Tuning a minibinder against a DUF6036 domain-containing protein

The starting design is a 64-residue minibinder that lays two helices against a DUF6036 domain-containing protein from Pseudobdellovibrionaceae. Nothing here is measured: structures and binding outcomes alike are computed.

Target sequence: MGQVTKEQLKELFTRVDKRLKKKLDVYIIGGASAILGYEVIKETNDVDVDGPIDPDFKAIFEDEADTLGLDLYLSSRGIFSPPDGYRNRCHSEDFPAEKLRVWYLDQYDLAISKLDRGLGKDYEDLQRVHKKKPFSYEQLIEIFNNEYINVSAIGNLREKKMNLVDLILNLFGSEYAEDAKKKVGL

Starting binder: MSEEDLSKFDYLIERFEYFEEKFKEFEEKVRNGESSDDDEEKIVEQGEHLINLIRIFLRDLLKR

In silico complex, binder last:
């Protein structure tokens, strides 16, 4: 498993676009979304997508990945629930394309979607995102309370709230974390 | 040290108590032969996360 960069993914998508026979929108989630949108460098074998995968797209993607020496394949496996409305906040990736449009997660949806399992090794990635495009403390709380908790009510609510407070501590420090504890009802 | 500084320790204590709960659950799975590689990965990740929280907390106190 090697490191995958934004440039490698863009080259791969450019090659895929040339072979597609129809226009296609693809919503990239998980680690690949962090690579594309925020130039996080990660070791990965998967490019996770939201929704069903077009079979021709999958075949072309994996063939071109192999040609480039990338050990990558498409997956649409179940993932953490993003905040409600996340697709309206997605951004399109800019690359030479006539048929393929690649969307990646907005930084808030990227960060909050990781709260189901806790931050773990993701905290460094999110600090990099924060340095590049600073998070608003208020926006994180708003999306969590209004768009995430309602959608991800299944599972351990206390754990999700603690993971949010941990994120706030990591990004903004302990004074903000103390306030966040109150605002999420922990 | 201020009362606000002391309340920051309260959160860390809560986080440790939660980890202890999870670790006891993991130990019981191990004793019953029910643990998985995923269970082991989760408990390690939670421990590593706590170490990071301690580092952030101490750095924040030193900056004041």
């Amino acid at each position: 498993m090697g490191q995958v960069t934004k440039e490698q993914l863009k080259e791969l998508f450019t090659r895929v676009d040339k072979r597609l026979k129809k226009k296609l929108d693809v919503y990239i989630i998980g680690g690949a979304s962090a690579i594309l949108g925020y130039e996080v460098i990660k070791e990965t074998n998967d490019v996770d997508v939201d929704g069903p995968i077009d079979p021709d797209f999958k075949a072309i993607f994996e063939d071109e990945a192999d040609t480039l020496g990338l050990d990558l394949y498409l997956s649409s496996r179940g993932i953490f629930s993003p905040p409600d409305g996340y697709r309206n906040r997605c951004h399109s990736e800019d690359f030479p394309a006539e048929k393929l449009r690649v969307w990646y997660l907005d930084q808030y949806d990227l960060a909050i979607s990781k709260l189901d399992r806790g931050l773990g090794k993701d905290y460094e990635d999110l600090q990099r995102v924060h340095k590049k495009k600073p998070f608003s403390y208020e926006q994180l709380i708003e999306i969590f309370n209004n768009e995430y908790i309602n959608v991800s009510a299944i599972g351990n609510l206390r754990e999700k709230k603690m993971n949010l407070v941990d994120l706030i501590l990591n990004l903004f420090g302990s004074e903000y974390a103390e306030d966040a504890k109150k605002k999420v009802g922990l | 040290m201020s009362e606000e500084d002391l309340s920051k320790f309260d959160y860390l204590i809560e986080r440790f108590e939660y980890f202890e709960e999870k670790f006891k659950e993991f130990e019981e799975k191990v004793r019953n032969g029910e643990s998985s590689d995923d269970d082991e990965e989760k408990i390690v990740e939670q421990g590593e996360h706590l170490i990071n929280l301690i580092r952030i907390f101490l750095r924040d106190l030193l900056k004041r």

On the binder's first helix, Tyr11 and Arg15 meet the target around Met162 and Asp166, while Tyr18 lies against target Arg158, Glu159 and Met162. On the second helix, Leu53 and Ile56 cover target Leu169, and His49 reaches target Leu119 and Asp166. Throughout, residues numbered above 100 belong to the target and the rest to the binder. Each trial mutates the template, the best design so far, and is judged against it.

1. Does E4W impair binding to the target? Prediction: No, binding stays about the same. Glu4, early in the first helix, sits near the similarly charged target Glu175. Tryptophan removes that possible repulsion but finds no lasting partner for its ring. The starting design remains the template.

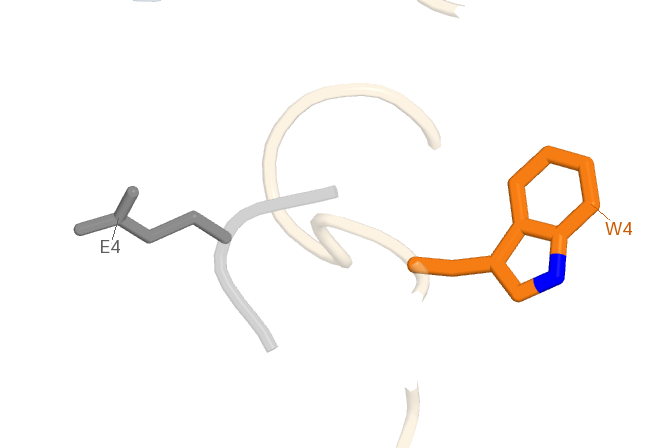
E4W, with the old side chain gray and the new one orange; target residues, otherwise blue, are too distant to appear. Dashes in these pictures mark polar contacts in a single prediction; some don't hold up in repeat predictions, and the text doesn't count them.

2. Does binding rise after K8P/I56K? Prediction: No, it falls. In the template, Lys8 hydrogen-bonds to target Ser174, and Ile56 rests against Leu169 and Asn170. The variant cannot be placed reliably, so its contacts are unknown. Proline may disrupt the first helix, and lysine may suit the nonpolar Leu169 poorly, but their effects cannot be separated.

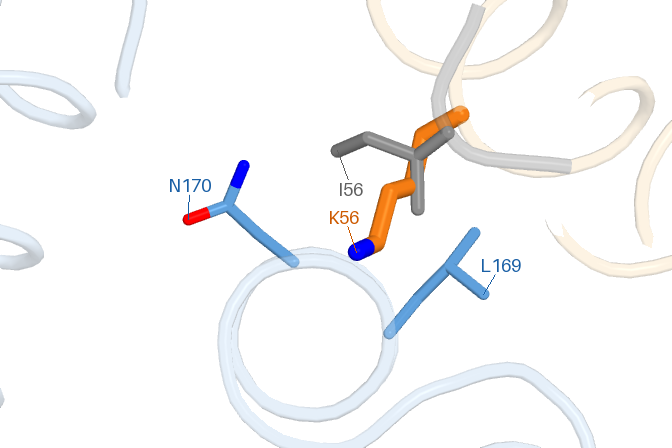
I56K beside target Leu169 and Asn170.

3. What is the likely effect of Y18F/I56V? Prediction: Likely no real change. Phe18 gives up tyrosine's hydrogen bonds to target Asn156 and Glu159 and its contact with Arg158, but still lies against Glu159 and Met162. The smaller Val56 keeps Leu169 and loses Asn170, while binder Glu45 gains a salt bridge to Arg117. The hydroxyl at position 18 seems dispensable here, though neither mutation is kept.

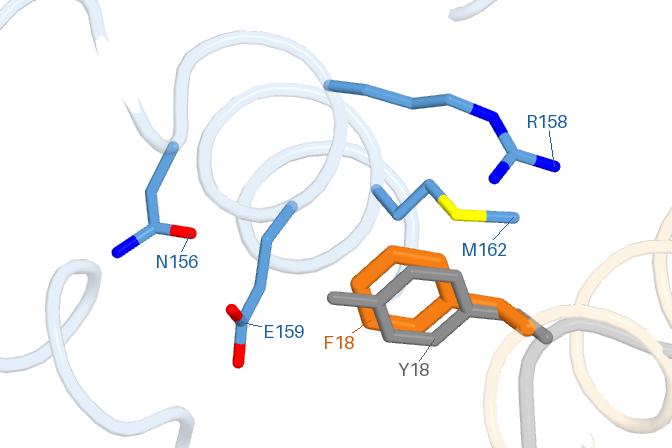
Y18F among target Asn156, Arg158, Glu159 and Met162.

4. Might S7F/D60E make this a weaker binder? Prediction: Not weaker; stronger, in fact. On the first helix, Ser7 only grazes target Glu178, whereas Phe7 settles against Ala177 and Glu178. On the second, Glu60 loses aspartate's hydrogen bond to Ser174, and binder Glu41 and Glu45 gain salt bridges to Arg117. Extra surface buried by the ring is a plausible cause, although S7F is not tested alone. Both mutations enter the template.

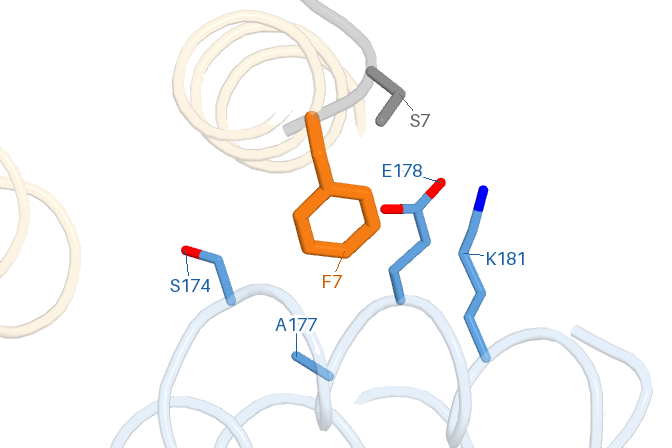
S7F near target Ser174, Ala177, Glu178 and Lys181.

5. What does E4A/R15K do to target engagement? Prediction: Probably stronger engagement. Glu4 leans on target Ser174 in this template, while Ala4 just brushes Glu178. Lys15 retains arginine's contact with Met162 and salt bridge to Asp166, but not its hydrogen bond to Asn163. Elsewhere, binder Phe57 reaches Leu169 and Glu60 bonds to Ser174. These shifts, or removing a negative charge near an acidic stretch of the target, may account for the gain. Both mutations are carried forward.

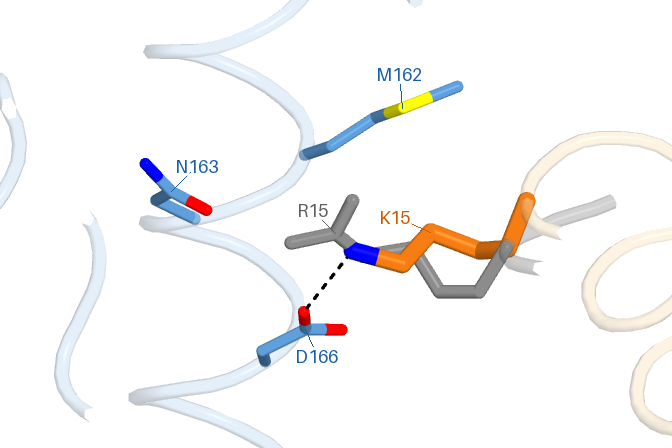
R15K with target Met162, Asn163 and Asp166.

6. Does Y18R/K22L impair binding? Prediction: Yes, severely. Tyr18 lies across target Arg158, Glu159 and Met162, and Lys22, a turn further along, skims Asn156. No dependable bound arrangement emerges for the variant. Replacing an aromatic ring with a positive charge beside Arg158 could be responsible, though Leu22 may contribute. The template is unchanged.

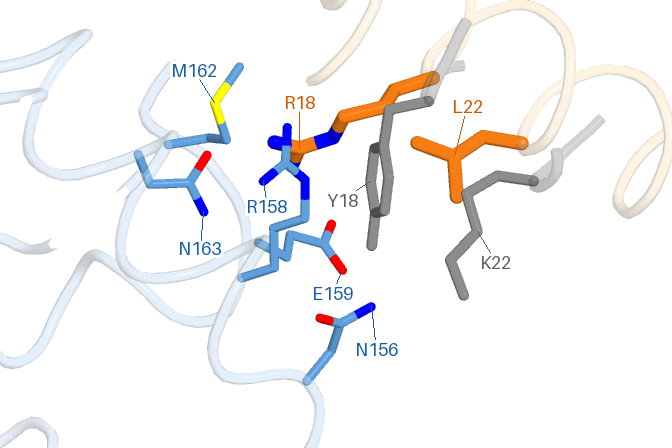
Y18R/K22L near target Asn156, Arg158, Glu159 and Met162.

7. Does binding rise with E3D/Y11R? Prediction: No, it falls sharply. Glu3 has only marginal contact with target Glu178. Tyr11, by contrast, fits against Val165 and Lys181 and hydrogen-bonds to Asp166 and the Met162 backbone. The variant's position is too uncertain to read, but losing this well-connected ring is the likelier cause. Neither mutation is kept.

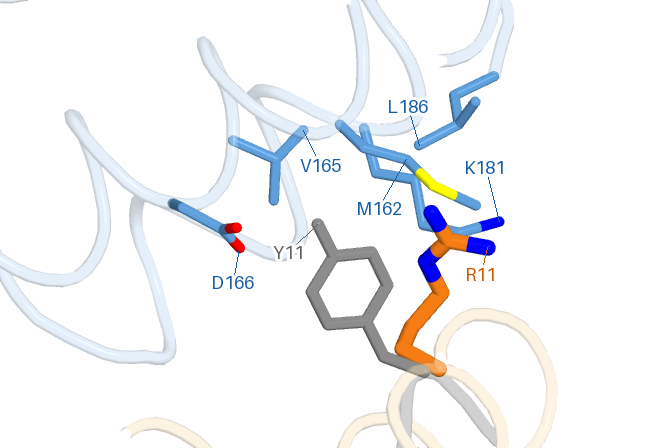
Y11R overlaid on the template's pose, with target Met162, Val165, Asp166 and Lys181.

8. What is the likely effect of K15R/H49N? Prediction: Likely a gain in binding. Restored Arg15 meets target Met162 and Asp166 much as lysine does. His49 has no persistent partner in this template, whereas Asn49 hydrogen-bonds to the backbone of Arg117 and Gly120 and nestles against Gly118. Binder Arg59 also picks up Tyr123 and Glu124. A small amide suits the exposed backbone of a glycine-rich loop, which may explain the gain, though the mutations are only tested together. Both join the template.

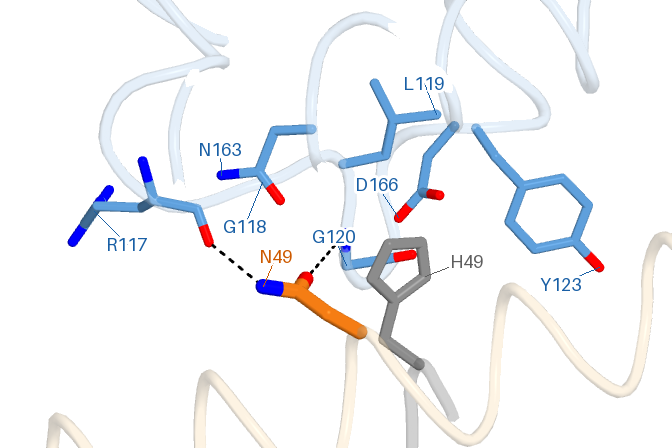
H49N beside target Arg117, Gly118, Leu119 and Gly120.

9. Would E14I/E45I make this a weaker binder? Prediction: Not weaker, just about equivalent. On the first helix, Ile14 trades salt bridges to target Arg158 and Lys181 for glancing contacts. On the second, Ile45 loses its salt bridge to Arg117 but lies against that residue and Gly118. Binder Asp38 now pairs with Arg117, perhaps offsetting some of the loss. The template keeps both glutamates.

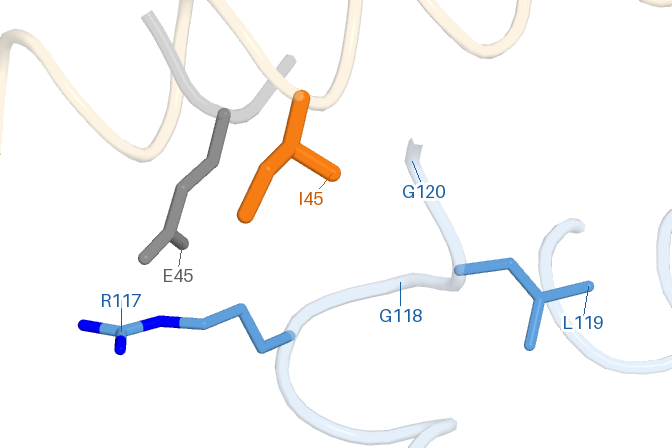
E45I with the target stretch from Arg117 to Gly120.

10. What does F7Y/Y11H mean for target engagement? Prediction: Probably much weaker engagement. Phe7 covers target Ala177, Glu178 and Lys181, but Tyr7 sits by Ser174 instead. His11 keeps Val165 and the bond to Asp166 and adds Leu169, yet loses Lys181 and the bond to the Met162 backbone. Being aromatic is apparently not enough at one or both positions; ring size and polarity seem to matter too. The pair is dropped.

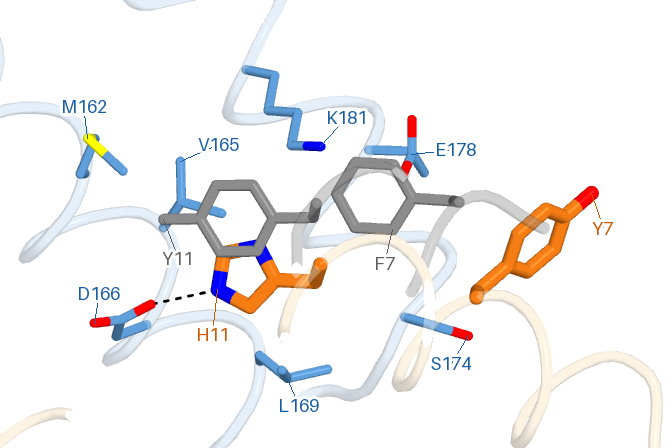
F7Y/Y11H among target Met162, Val165, Asp166, Ser174, Glu178 and Lys181.

11. Does E14K impair binding? Prediction: Yes, binding is impaired. Glu14 forms salt bridges with target Arg158 and Lys181, while Lys14 merely rests against Lys181. Some second-helix contacts also lapse. Since isoleucine is tolerated here alongside E45I, adding a positive charge between positive neighbors may matter more than losing the bridges. Glu14 stays.

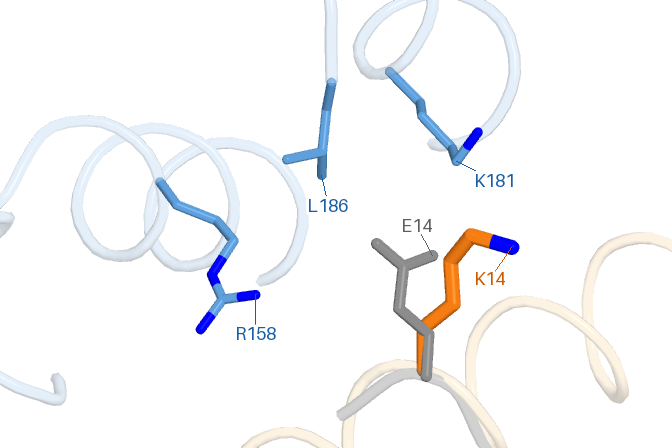
E14K near target Arg158, Lys181 and Leu186.

12. Does binding rise after K8I? Prediction: Yes, it rises. Lys8 lies against target Ser174, whereas Ile8 meets Leu169. This lone mutation earns the credit, probably because a branched nonpolar side chain helps shield that leucine from water. On the other helix, binder Arg59 leaves Tyr123 and Glu124 to hydrogen-bond with Asn170. Ile8 becomes part of the template.

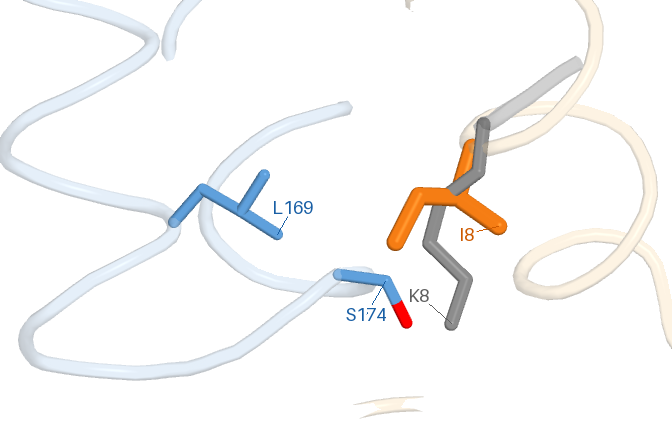
K8I with target Leu169 and Ser174.

13. What is the likely effect of Y18D/K63A? Prediction: Likely a loss in binding. Asp18 forms a salt bridge with target Arg158, but gives up tyrosine's broad contact with Arg158, Glu159 and Met162 and brings a negative charge close to Glu159. Position 63, at the end of the second helix, has no stable partner before or after, so suspicion falls mainly on Y18D. The template stands.

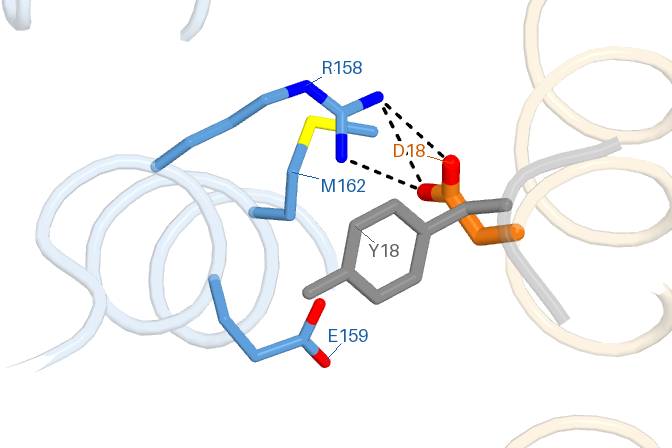
Y18D beside target Arg158, Glu159 and Met162.

14. Might D5Q/K24E make this a weaker binder? Prediction: Yes, a weaker binder. Neither first-helix position holds on to the target, before or after mutation. On the second helix, Asn49 loses its bond to the target Arg117 backbone, Asn52 its fit against Gly120, and Arg55 its contact with Tyr123. The contacts do not explain how the mutations cause this. Neither is retained.

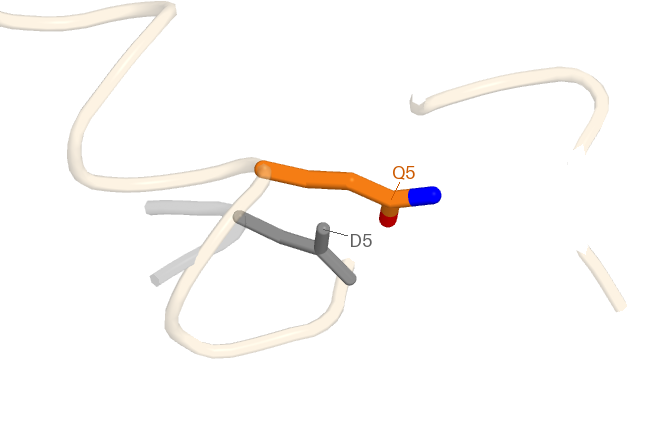
D5Q, with no target residue near enough to draw.

15. How does S2T/Y18D affect target engagement? Prediction: Probably weaker engagement. Position 2, in the binder's opening loop, makes no lasting contact as serine or threonine. Asp18 again pairs with target Arg158 and gives up the ring's hold on Glu159 and Met162. A repeated loss with a different companion mutation suggests that this salt bridge cannot replace the aromatic surface. The template is unchanged.

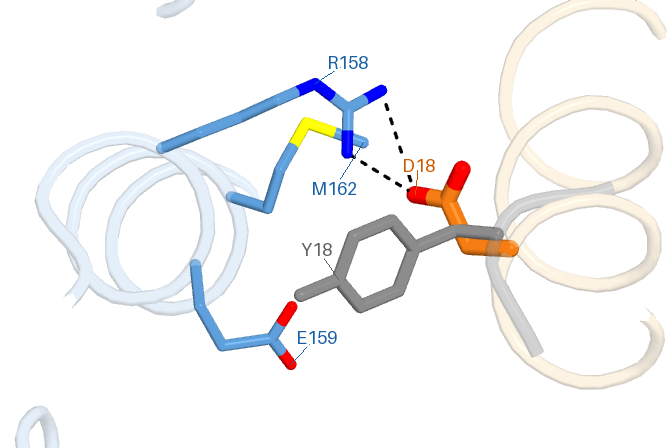
Y18D with target Arg158, Glu159 and Met162.

16. Does K42F impair binding? Prediction: Yes, greatly. Lys42, on the second helix, has no regular target partner, while Phe42 presses against Glu159. Further along that helix, Asn52, Arg55 and Ile56 lose their packing with target Gly120, Tyr123 and Asn170, respectively. A bulky nonpolar ring is a poor match for a carboxylate and may nudge the helix out of place. Lys42 stays.

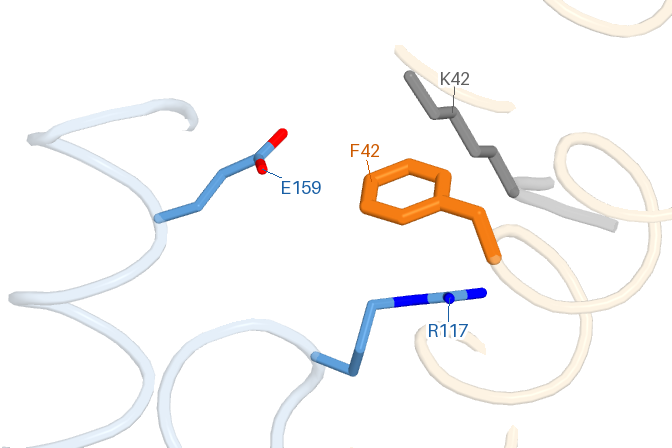
K42F near target Arg117 and Glu159.

17. Does binding rise after D5Q/Q46K? Prediction: No, it falls steeply. On the second helix, Gln46 only skims target Glu159, and Lys46 forms a salt bridge with it. Position 5 remains unengaged, while binder Asn52 loses its fit against Gly120 and Tyr123. The contacts do not readily explain so large a drop, and D5Q, also present in trial 14, may share the blame. Neither mutation is kept.

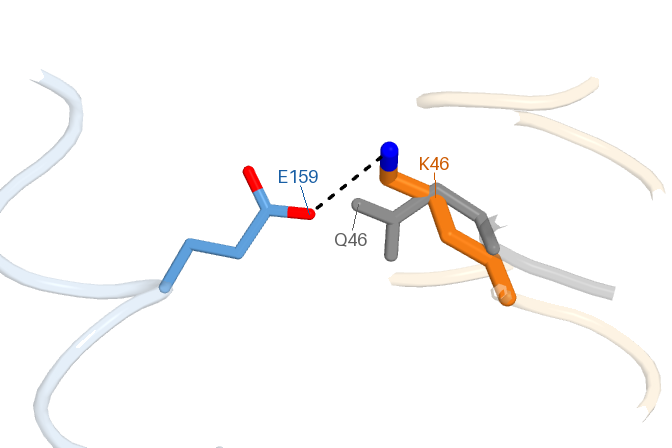
Q46K beside target Glu159.

The best design is the template from trial 12, which differs from the start by E4A/S7F/K8I/H49N/D60E. It is predicted to bind far better than the starting design, and its interface is modelled with confidence.

Final binder: MSEADLFIFDYLIERFEYFEEKFKEFEEKVRNGESSDDDEEKIVEQGENLINLIRIFLRELLKR

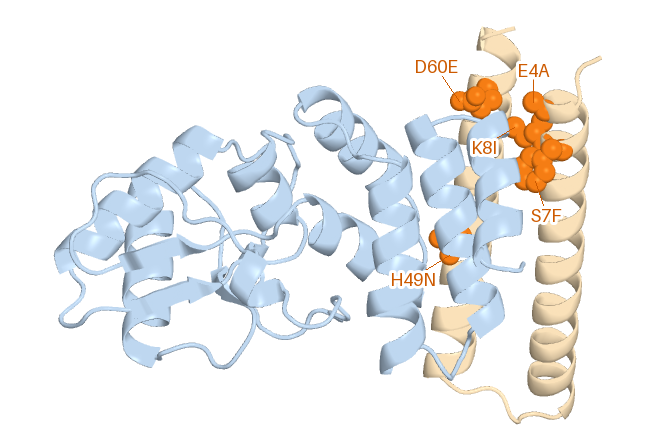
The final complex, with the target pale blue, the binder pale orange and side chains that differ from the start as orange spheres.

For this target, the predictions favor a row of aromatic rings on the binder's first helix: Phe7 against target Ala177, Glu178 and Lys181, Tyr11 bonded to Asp166 and the Met162 backbone, and tyrosine or perhaps phenylalanine at position 18 over Glu159 and Met162. They also favor nonpolar side chains at positions 8 and 56 around target Leu169. Either arginine or lysine at position 15 can pair with Asp166, and Glu14 complements Lys181. On the second helix, the preferred design uses the small amides of Asn49 and Asn52 to bond with the target backbone around Gly120, flanked by Glu45 at Arg117 and Arg59 at Asn170.

The predictions argue against charged replacements for Tyr11 or Tyr18, a positive charge at position 14, phenylalanine at position 42, and the pairs K8P/I56K, F7Y/Y11H, D5Q/K24E and D5Q/Q46K. A new salt bridge is no guarantee of better predicted binding, so weigh each added contact against what is lost along both helices.